Target, a DUF2171 domain-containing protein from Myxococcota: MAFHVQVGDQLFLEEGGEEIGAVRKVANDHLVVYVEAAGDFVVPGPWVRAAHDGKVVLDPAKVDASFLAAAAGAHERESEEAHRGEA

Starting binder, a nanobody (VHH): QVQLQESGGGLVQAGGSLRLSCTTSGFTSSIIALSWFRQAPGEEREFVGAITTASGSTDYADSVKGRFTISRDNAKNTFYLQMNSLKTEDTAVYYCAAIDIRKIGSSEGGDYWGQGTQVTVSS

The two are predicted to dock like this:
């Protein structure tokens, strides 16, 4: 399957969902993506369900459970860091 | 309404085993994974492992890999954390959390949490 993915495309786990990060690098058989407050991850091509309109949508049935856990907690970690960093 | 309740915690000697349960209710198709975390006094919450609801694929933190196993019983709406070869370092409050794909990335956060169950491993 061929997907037209570019650096900077928004990353999603479901159509119409919230952006969880962005594409940082596009390679032949994988992407490197940034997940908010969780850092960079390698996304194998098979995890990609769709790519259109500057968006990459992953297939949550194929994504590793640890990736899902990281994505789920990203916003909470940002809030904790901001709270600790006040001063 | 998504609800989670942990149980099965207690006191166990090092080298022993314990099985925790996470009884769930109100899961919809948007709940795509169940995770376990733990927190010892004075420390940050630590990821233990997770299981996907569709395929049952599991991932674990390096500190527990090979010793802990996550499983589920769909008929009982329950997920389990089997803990073997326990060490004093495993002493913590253990939490289960349900991951909601519709809320991942939102300001509300992408997970629901239980209240926790205490595990104490004595030497």
């Amino acid at each position: 399957m061929a997907f037209h993915v570019q650096v900077g495309d928004q990353l999603f786990l479901e159509e119409g969902g919230e952006e969880i990060g962005a594409v940082r690098k596009v390679a032949n058989d994988h992407l490197v993506v940034y997940v908010e407050a969780a850092g960079d991850f390698v996304v194998p091509g098979p995890w990609v369900r769709a790519a259109h309109d500057g968006k990459v949508v992953l297939d949550p049935a194929k994504v590793d459970a640890s990736f899902l856990a990281a994505a789920a907690g990203a916003h909470e970690r940002e809030s904790e860091e901001a709270h600790r960093g006040e001063a | 309404q998504v609800q989670l309740q942990e149980s099965g915690g207690g006191l166990v000697q090092a080298g022993g085993s314990l099985r925790l349960s996470c009884t769930t209710s109100g899961f919809t198709s948007s709940i795509i994974a169940l995770s376990w975390f733990r927190q010892a006094p004075g420390e940050e919450r630590e990821f233990v492992g997770a299981i996907t609801t569709a395929s049952g694929s599991t991932d674990y933190a390096d500190s527990v890999k090979g010793r802990f196993t996550i499983s589920r019983d769909n008929a009982k709406n329950t997920f389990y954390l089997q803990m073997n070869s326990l060490k004093t370092e495993d002493t913590a409050v253990y939490y289960c959390a349900a991951i909601d794909i519709r809320k991942i990335g939102s300001s509300e956060g992408g997970d629901y949490w239980g209240q926790g169950t205490q595990v104490t491993v004595s030497s």

The site centres on a helical, alanine-rich stretch of the target that includes A65, S66, L68, A69, A71 and A72, flanked by L13, E14, I20 and P60. The nanobody meets it with all three CDR loops and part of its framework. Residues are numbered sequentially along each chain, not by an antibody scheme.

All structures and outcomes here are computed predictions, and real binding may differ. Each candidate adds mutations to the working design, the best binder so far, which is initially the starting sequence.

Q: Is the D59V and D111V variant a weaker or stronger partner for the target?

A: Weaker, by prediction. Binder D59, in CDR2, hydrogen-bonds to the backbone of target A65 and S66 and to the S66 side chain, while binder D111, in CDR3, only grazes target A72 and G73. Valine's side chain cannot make those bonds, a plausible cost, but the candidate cannot be reliably placed on the target and the two effects cannot be separated. Neither mutation is kept.

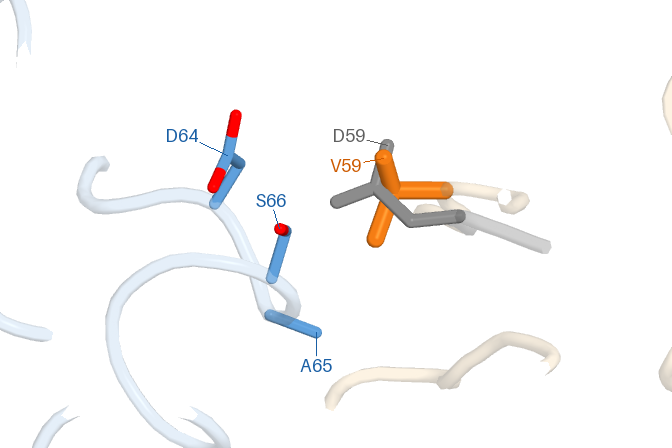
Binder D59V beside target D64, A65 and S66, with the old side chain gray, the new one orange and target residues blue. In every panel, a dashed line is a polar contact in that particular model; some don't hold up in repeat predictions, and the text doesn't count them.

Q: How do I32F and S55V affect recognition of the target?

A: Recognition is predicted to suffer, so both are dropped. Binder I32, in CDR1, rests against target L68, and binder S55, in CDR2, just reaches target A61. The new contacts are uncertain. Phenylalanine may be too bulky, or valine may suit the edge of the interface less well than polar serine.

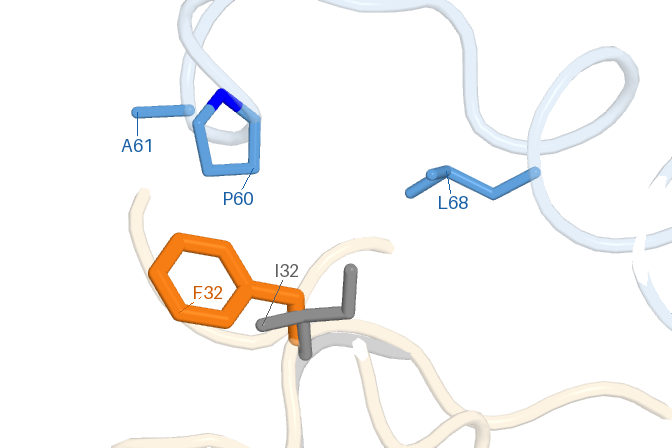
Binder I32F with target P60, A61 and L68.

Q: Say we put D59G and G105Y into the binder. Gain, loss, or no real change?

A: A predicted loss, and the working design stays. Glycine removes the side chain with which binder D59 bonds to target A65 and S66. Tyrosine adds a large ring where binder G105, in CDR3, skims target E18, E19, I20 and A71. Lost bonds or crowding could be responsible, though no dependable arrangement emerges to check.

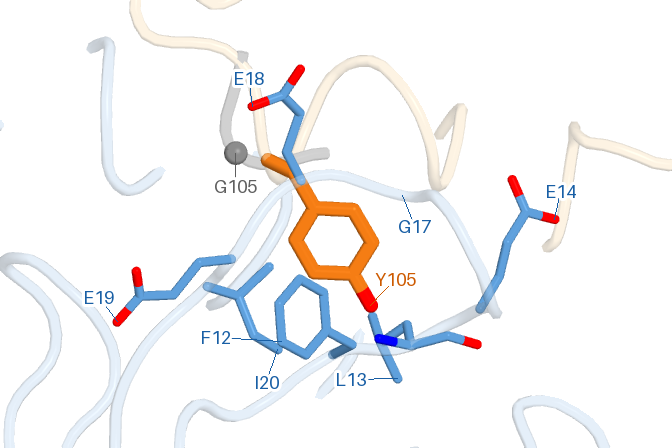
Binder G105Y, laid onto the working design's pose, near target L13, E18, E19 and I20.

Q: True or false: I32V would cost the binder some of its binding.

A: False; predicted binding is retained. Valine leans on target L68 as isoleucine does, suggesting that the extra carbon is dispensable. A backbone hydrogen bond also appears from binder G105 to target H75, without a clear overall benefit. The working design keeps I32.

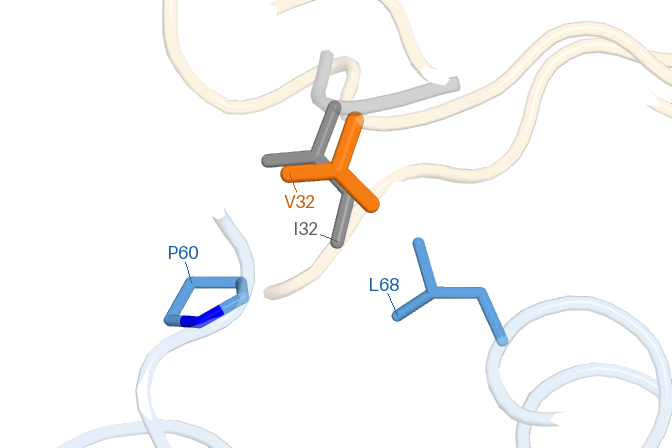
Binder I32V with target P60 and L68.

Q: Does I32F alone compromise recognition of the target?

A: Yes, modelled recognition is compromised, and the mutation is discarded. The contact between binder I32 and target L68 gives way to an uncertain placement. Since valine is tolerated, this spot seems to suit a compact aliphatic side chain better than a rigid aromatic ring. I32F is therefore enough to cause a predicted loss without S55V.

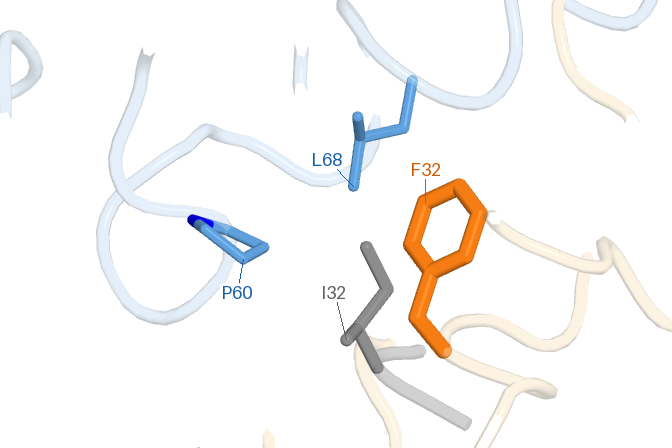
Binder I32F with target P60 and L68.

Q: Is the binder worse than the working design after S57F and D59L?

A: Yes, it is expected to bind worse, and neither is kept. Binder S57, in CDR2, lightly touches target A65, whose backbone binder D59 engages. Leucine is close to aspartate in size but cannot replace its hydrogen bonds, and phenylalanine adds bulk nearby. With the new contacts unresolved, either could be the cause.

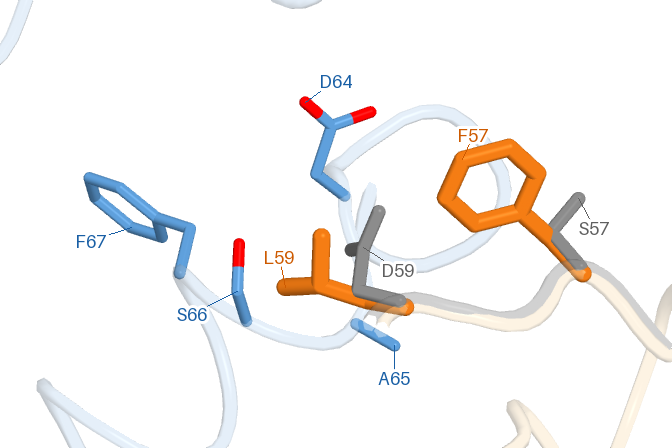
Binder D59L and S57F, laid onto the working design's pose, with target D64, A65, S66 and F67.

Q: Do G110L and D111Y make a weaker or stronger partner?

A: Weaker, the prediction suggests, so the pair is set aside. Binder G110, in CDR3, forms a backbone-to-backbone hydrogen bond with target A72, which binder D111 also brushes. Glycine allows close approaches and unusual backbone angles, so large side chains here might distort the loop. The candidate yields no trustworthy complex to confirm this.

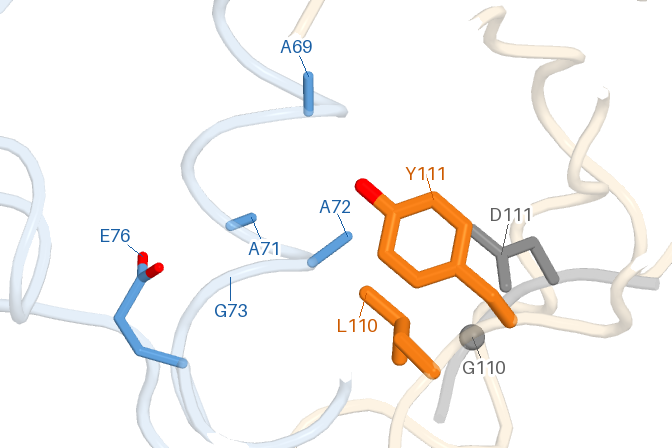
Binder D111Y and G110L with target A69, A71, A72, G73 and E76.

Q: Could you explain what G105W does to recognition?

A: Computed recognition suffers, and G105 stays. This binder glycine lies just within reach of target E18, E19, I20 and A71, whereas the tryptophan variant finds no convincing position. A light contact need not mean spare room: the ring may not fit, or CDR3 may need glycine's flexibility.

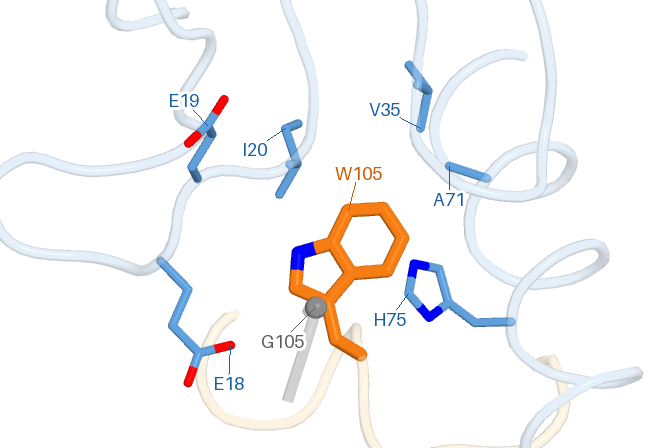
Binder G105W among target E18, E19, I20, V35, A71 and H75.

Q: Suppose we introduce G105S and D111R. Gain, loss, or no real change?

A: Loss, as modelled, and both are dropped. Binder G105 and D111 make only glancing contacts, near target I20 and A72 respectively, and those of their replacements are unclear. Even serine may disturb a turn suited to glycine, but arginine also adds length and reverses a charge. The contacts do not settle the cause.

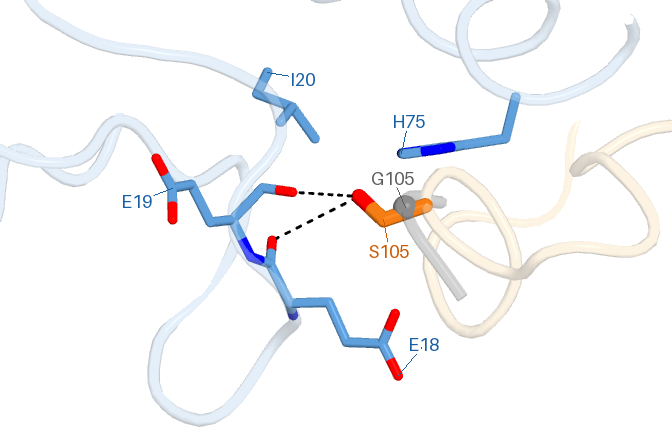
Binder G105S with target E18, E19, I20 and H75.

Q: True or false: I104Y with G109K would cost some binding.

A: True, predicted binding falls, and neither is retained. Binder I104, in CDR3, nestles among target L13, I20, A71 and A72, while binder G109 skims A72. That nonpolar patch plausibly suits isoleucine better than a larger ring with a polar tip. The lysine may also contribute, and the new geometry is uncertain.

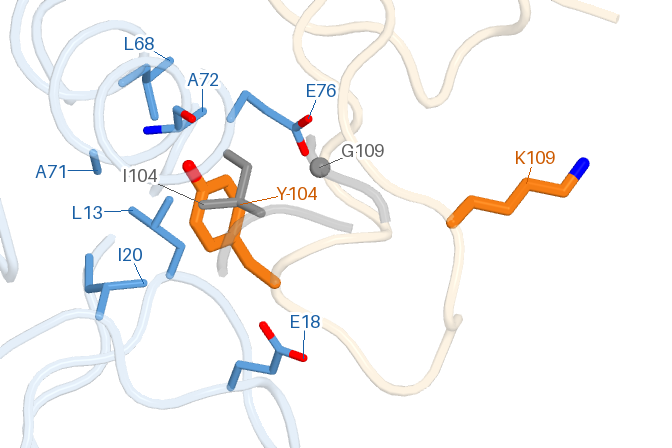
Binder I104Y and G109K with target L13, I20, A71, A72 and E76.

Q: Does I99G compromise recognition?

A: Yes, in the prediction it does, so I99 stays. This binder CDR3 residue presses against target L68, A69 and A72 at the centre of the site. Without its side chain, the binder has no well-defined placement. Lost hydrophobic packing is a likely reason, perhaps together with a looser loop.

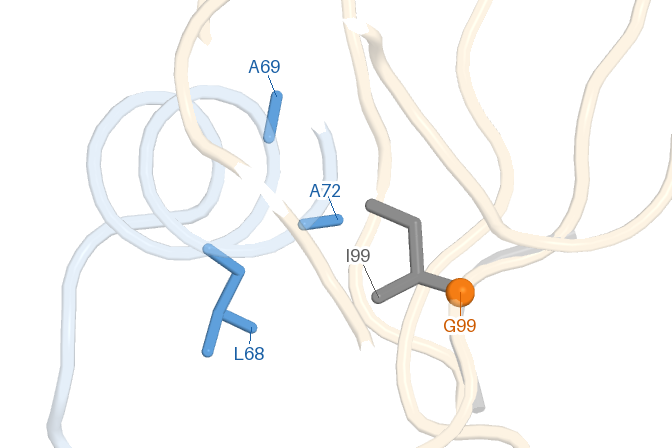
Binder I99G, laid onto the working design's pose, with target L68, A69 and A72.

Q: Is a binder carrying T52Y and S106N worse than the working design?

A: Yes, it is computed to bind worse and is passed over. Binder T52, in CDR2, sits against target A65, and binder S106, in CDR3, grazes target E18 and H75. Tyrosine could crowd the target helix, but without a reliable complex or separate tests, asparagine cannot be cleared.

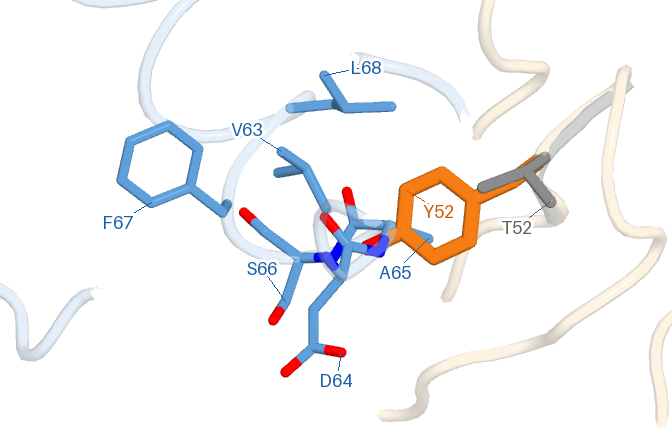
Binder T52Y, laid onto the working design's pose, beside target V63 through L68.

Q: Is the I101M variant a weaker or stronger partner?

A: Apparently neither, going by the prediction. Binder I101, in CDR3, lies against target L13, E14 and P60, and methionine reaches the same residues. Binder D111 also settles more closely against target A72. The patch seems to accept a branched or a flexible nonpolar chain of about this size. The working design keeps I101.

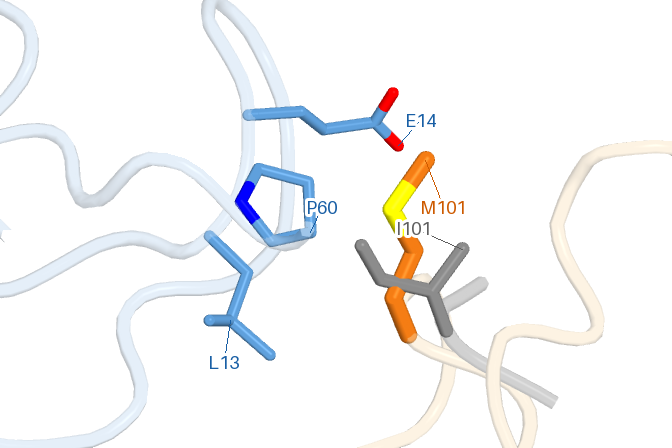
Binder I101M with target L13, E14 and P60.

Q: What happens to recognition with A50Y and I104K?

A: It is expected to suffer, and both are rejected. Binder A50, in CDR2, meets target A65, a pairing of small side chains that probably leaves little room for tyrosine. I104K brings a charge to the position facing nonpolar target L13, I20, A71 and A72, where shedding water would be costly. Either could explain the loss, and the new contacts remain undetermined.

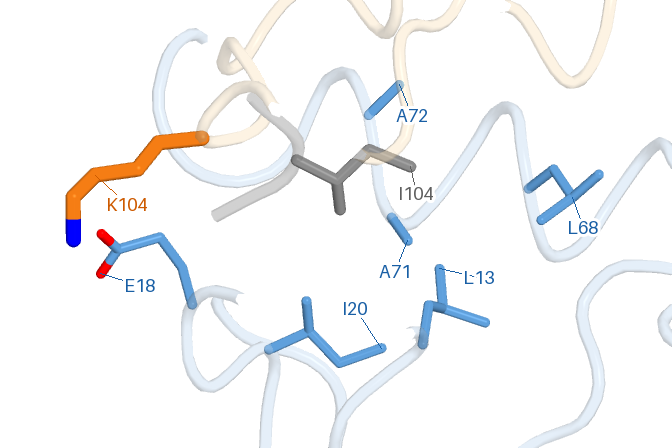
Binder I104K, laid onto the working design's pose, with target L13, E18, I20, L68, A71 and A72.

Q: Say we engineer in T52F and I101Y. Gain, loss, or no real change?

A: A computed loss, so neither carries forward. Aromatic rings replace binder T52, against target A65, and binder I101, against target L13, E14 and P60. No credible bound arrangement results. Both candidates with a ring at binder position 52 fare worse, which hints at limited room, though each includes another mutation.

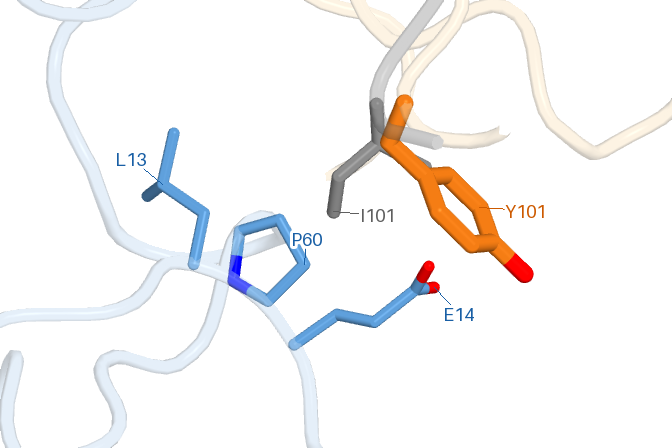
Binder I101Y, laid onto the working design's pose, with target L13, E14 and P60.

Q: True or false: D111A would cost the binder some of its binding.

A: False; it brings a large predicted gain and enters the working design. Binder D111 grazes target A72 and G73, and alanine merely brushes A72, so the contacts do not explain the improvement. Alanine may remove a poorly accommodated charge without adding bulk. Valine, tyrosine and arginine also remove the negative charge, but they are larger and each comes with another mutation that could mask a benefit.

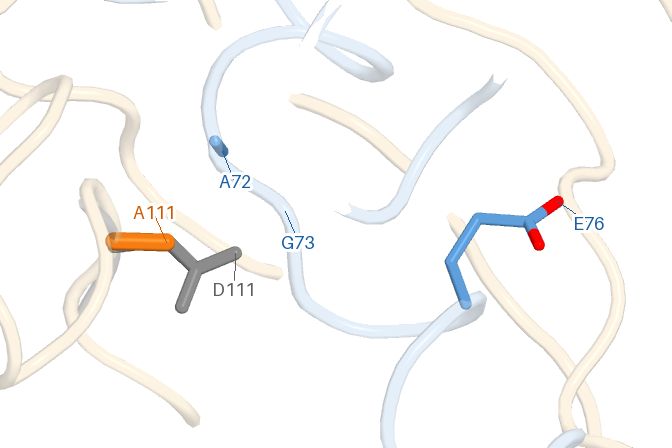
Binder D111A with target A72, G73 and E76.

Q: Do I32V and T52N, added to D111A, compromise recognition?

A: No, predicted recognition improves, and both join the working design. Binder V32 keeps the contact with target L68. Where binder T52 rests on target A65, N52 hydrogen-bonds to the backbone of target P60 and V63 and lies against A61. Binder F37 and A54 also gain contacts, with target A69 and A61 respectively. An amide suits exposed backbone, and I32V alone makes little difference in the starting design, but T52N is not tested alone, so the gain belongs to the pair.

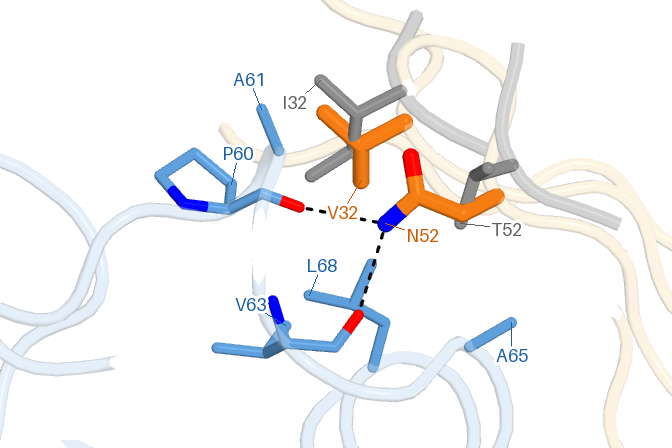
Binder T52N and I32V with target P60, A61, V63, A65 and L68.

Q: Is the binder worse than the working design after N52I and D59Y?

A: Yes, it is predicted to bind far worse, and both are dropped. Isoleucine cannot reproduce the bonds from binder N52 to target P60 and V63, and tyrosine is unlikely to match those from binder D59 to target A65 and S66. The candidate has no reliable placement. Losing both polar anchors of CDR2 is a plausible cause, although their shares are unknown.

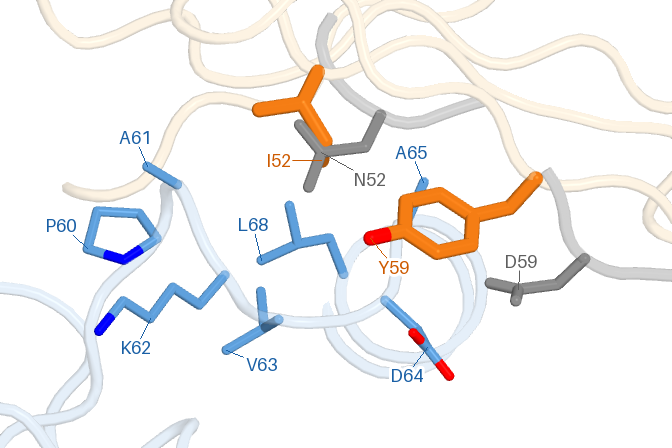
Binder D59Y and N52I with target P60 through A65 and L68.

The best design overall carries I32V, T52N and D111A. It is predicted to bind far better than the start, with moderate confidence in the modelled interface.

Final sequence: QVQLQESGGGLVQAGGSLRLSCTTSGFTSSIVALSWFRQAPGEEREFVGAINTASGSTDYADSVKGRFTISRDNAKNTFYLQMNSLKTEDTAVYYCAAIDIRKIGSSEGGAYWGQGTQVTVSS

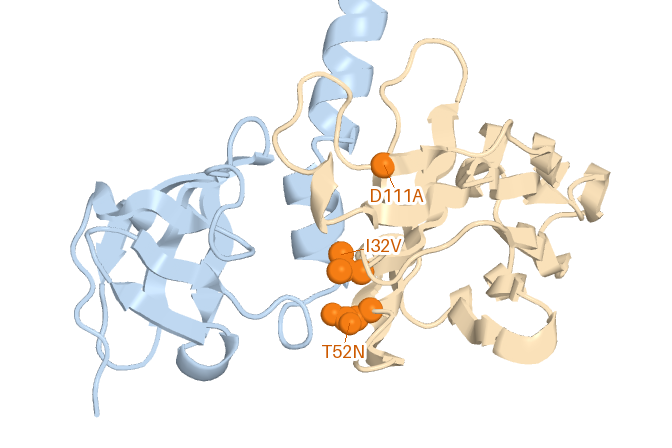
The whole final complex, with the target pale blue, the binder pale orange and the side chains changed by I32V, T52N and D111A as orange spheres.

The predictions favor a binder that covers this target's nonpolar surface with moderately sized aliphatic side chains. Binder I99 lies over target L68, A69 and A72, and binder I104 over target L13, A71 and A72. Isoleucine or methionine serves at binder position 101, and isoleucine or valine at 32. Binder A33 and A50 fit close to the helix, while framework F37, F47 and W113 add packing that no candidate tests.

They also favor short polar side chains in CDR2 that reach the target backbone: N52 for target P60 and V63, and D59 for target A65 and S66, despite the like charge of target D64 nearby. In CDR3, they favor a small, uncharged alanine at 111, with glycine retained at 105 and at 110, whose backbone bonds to target A72.

The clearest mutations to avoid are I32F, G105W and I99G, each predicted to weaken binding alone. Paired mutations suggest, less firmly, avoiding replacement of binder D59, a charge at 104, and aromatic rings at 50, 52, 57, 101, 104 or 111. Every candidate that adds an aromatic ring fares worse, so the predictions favor close fit and backbone hydrogen bonding over added bulk.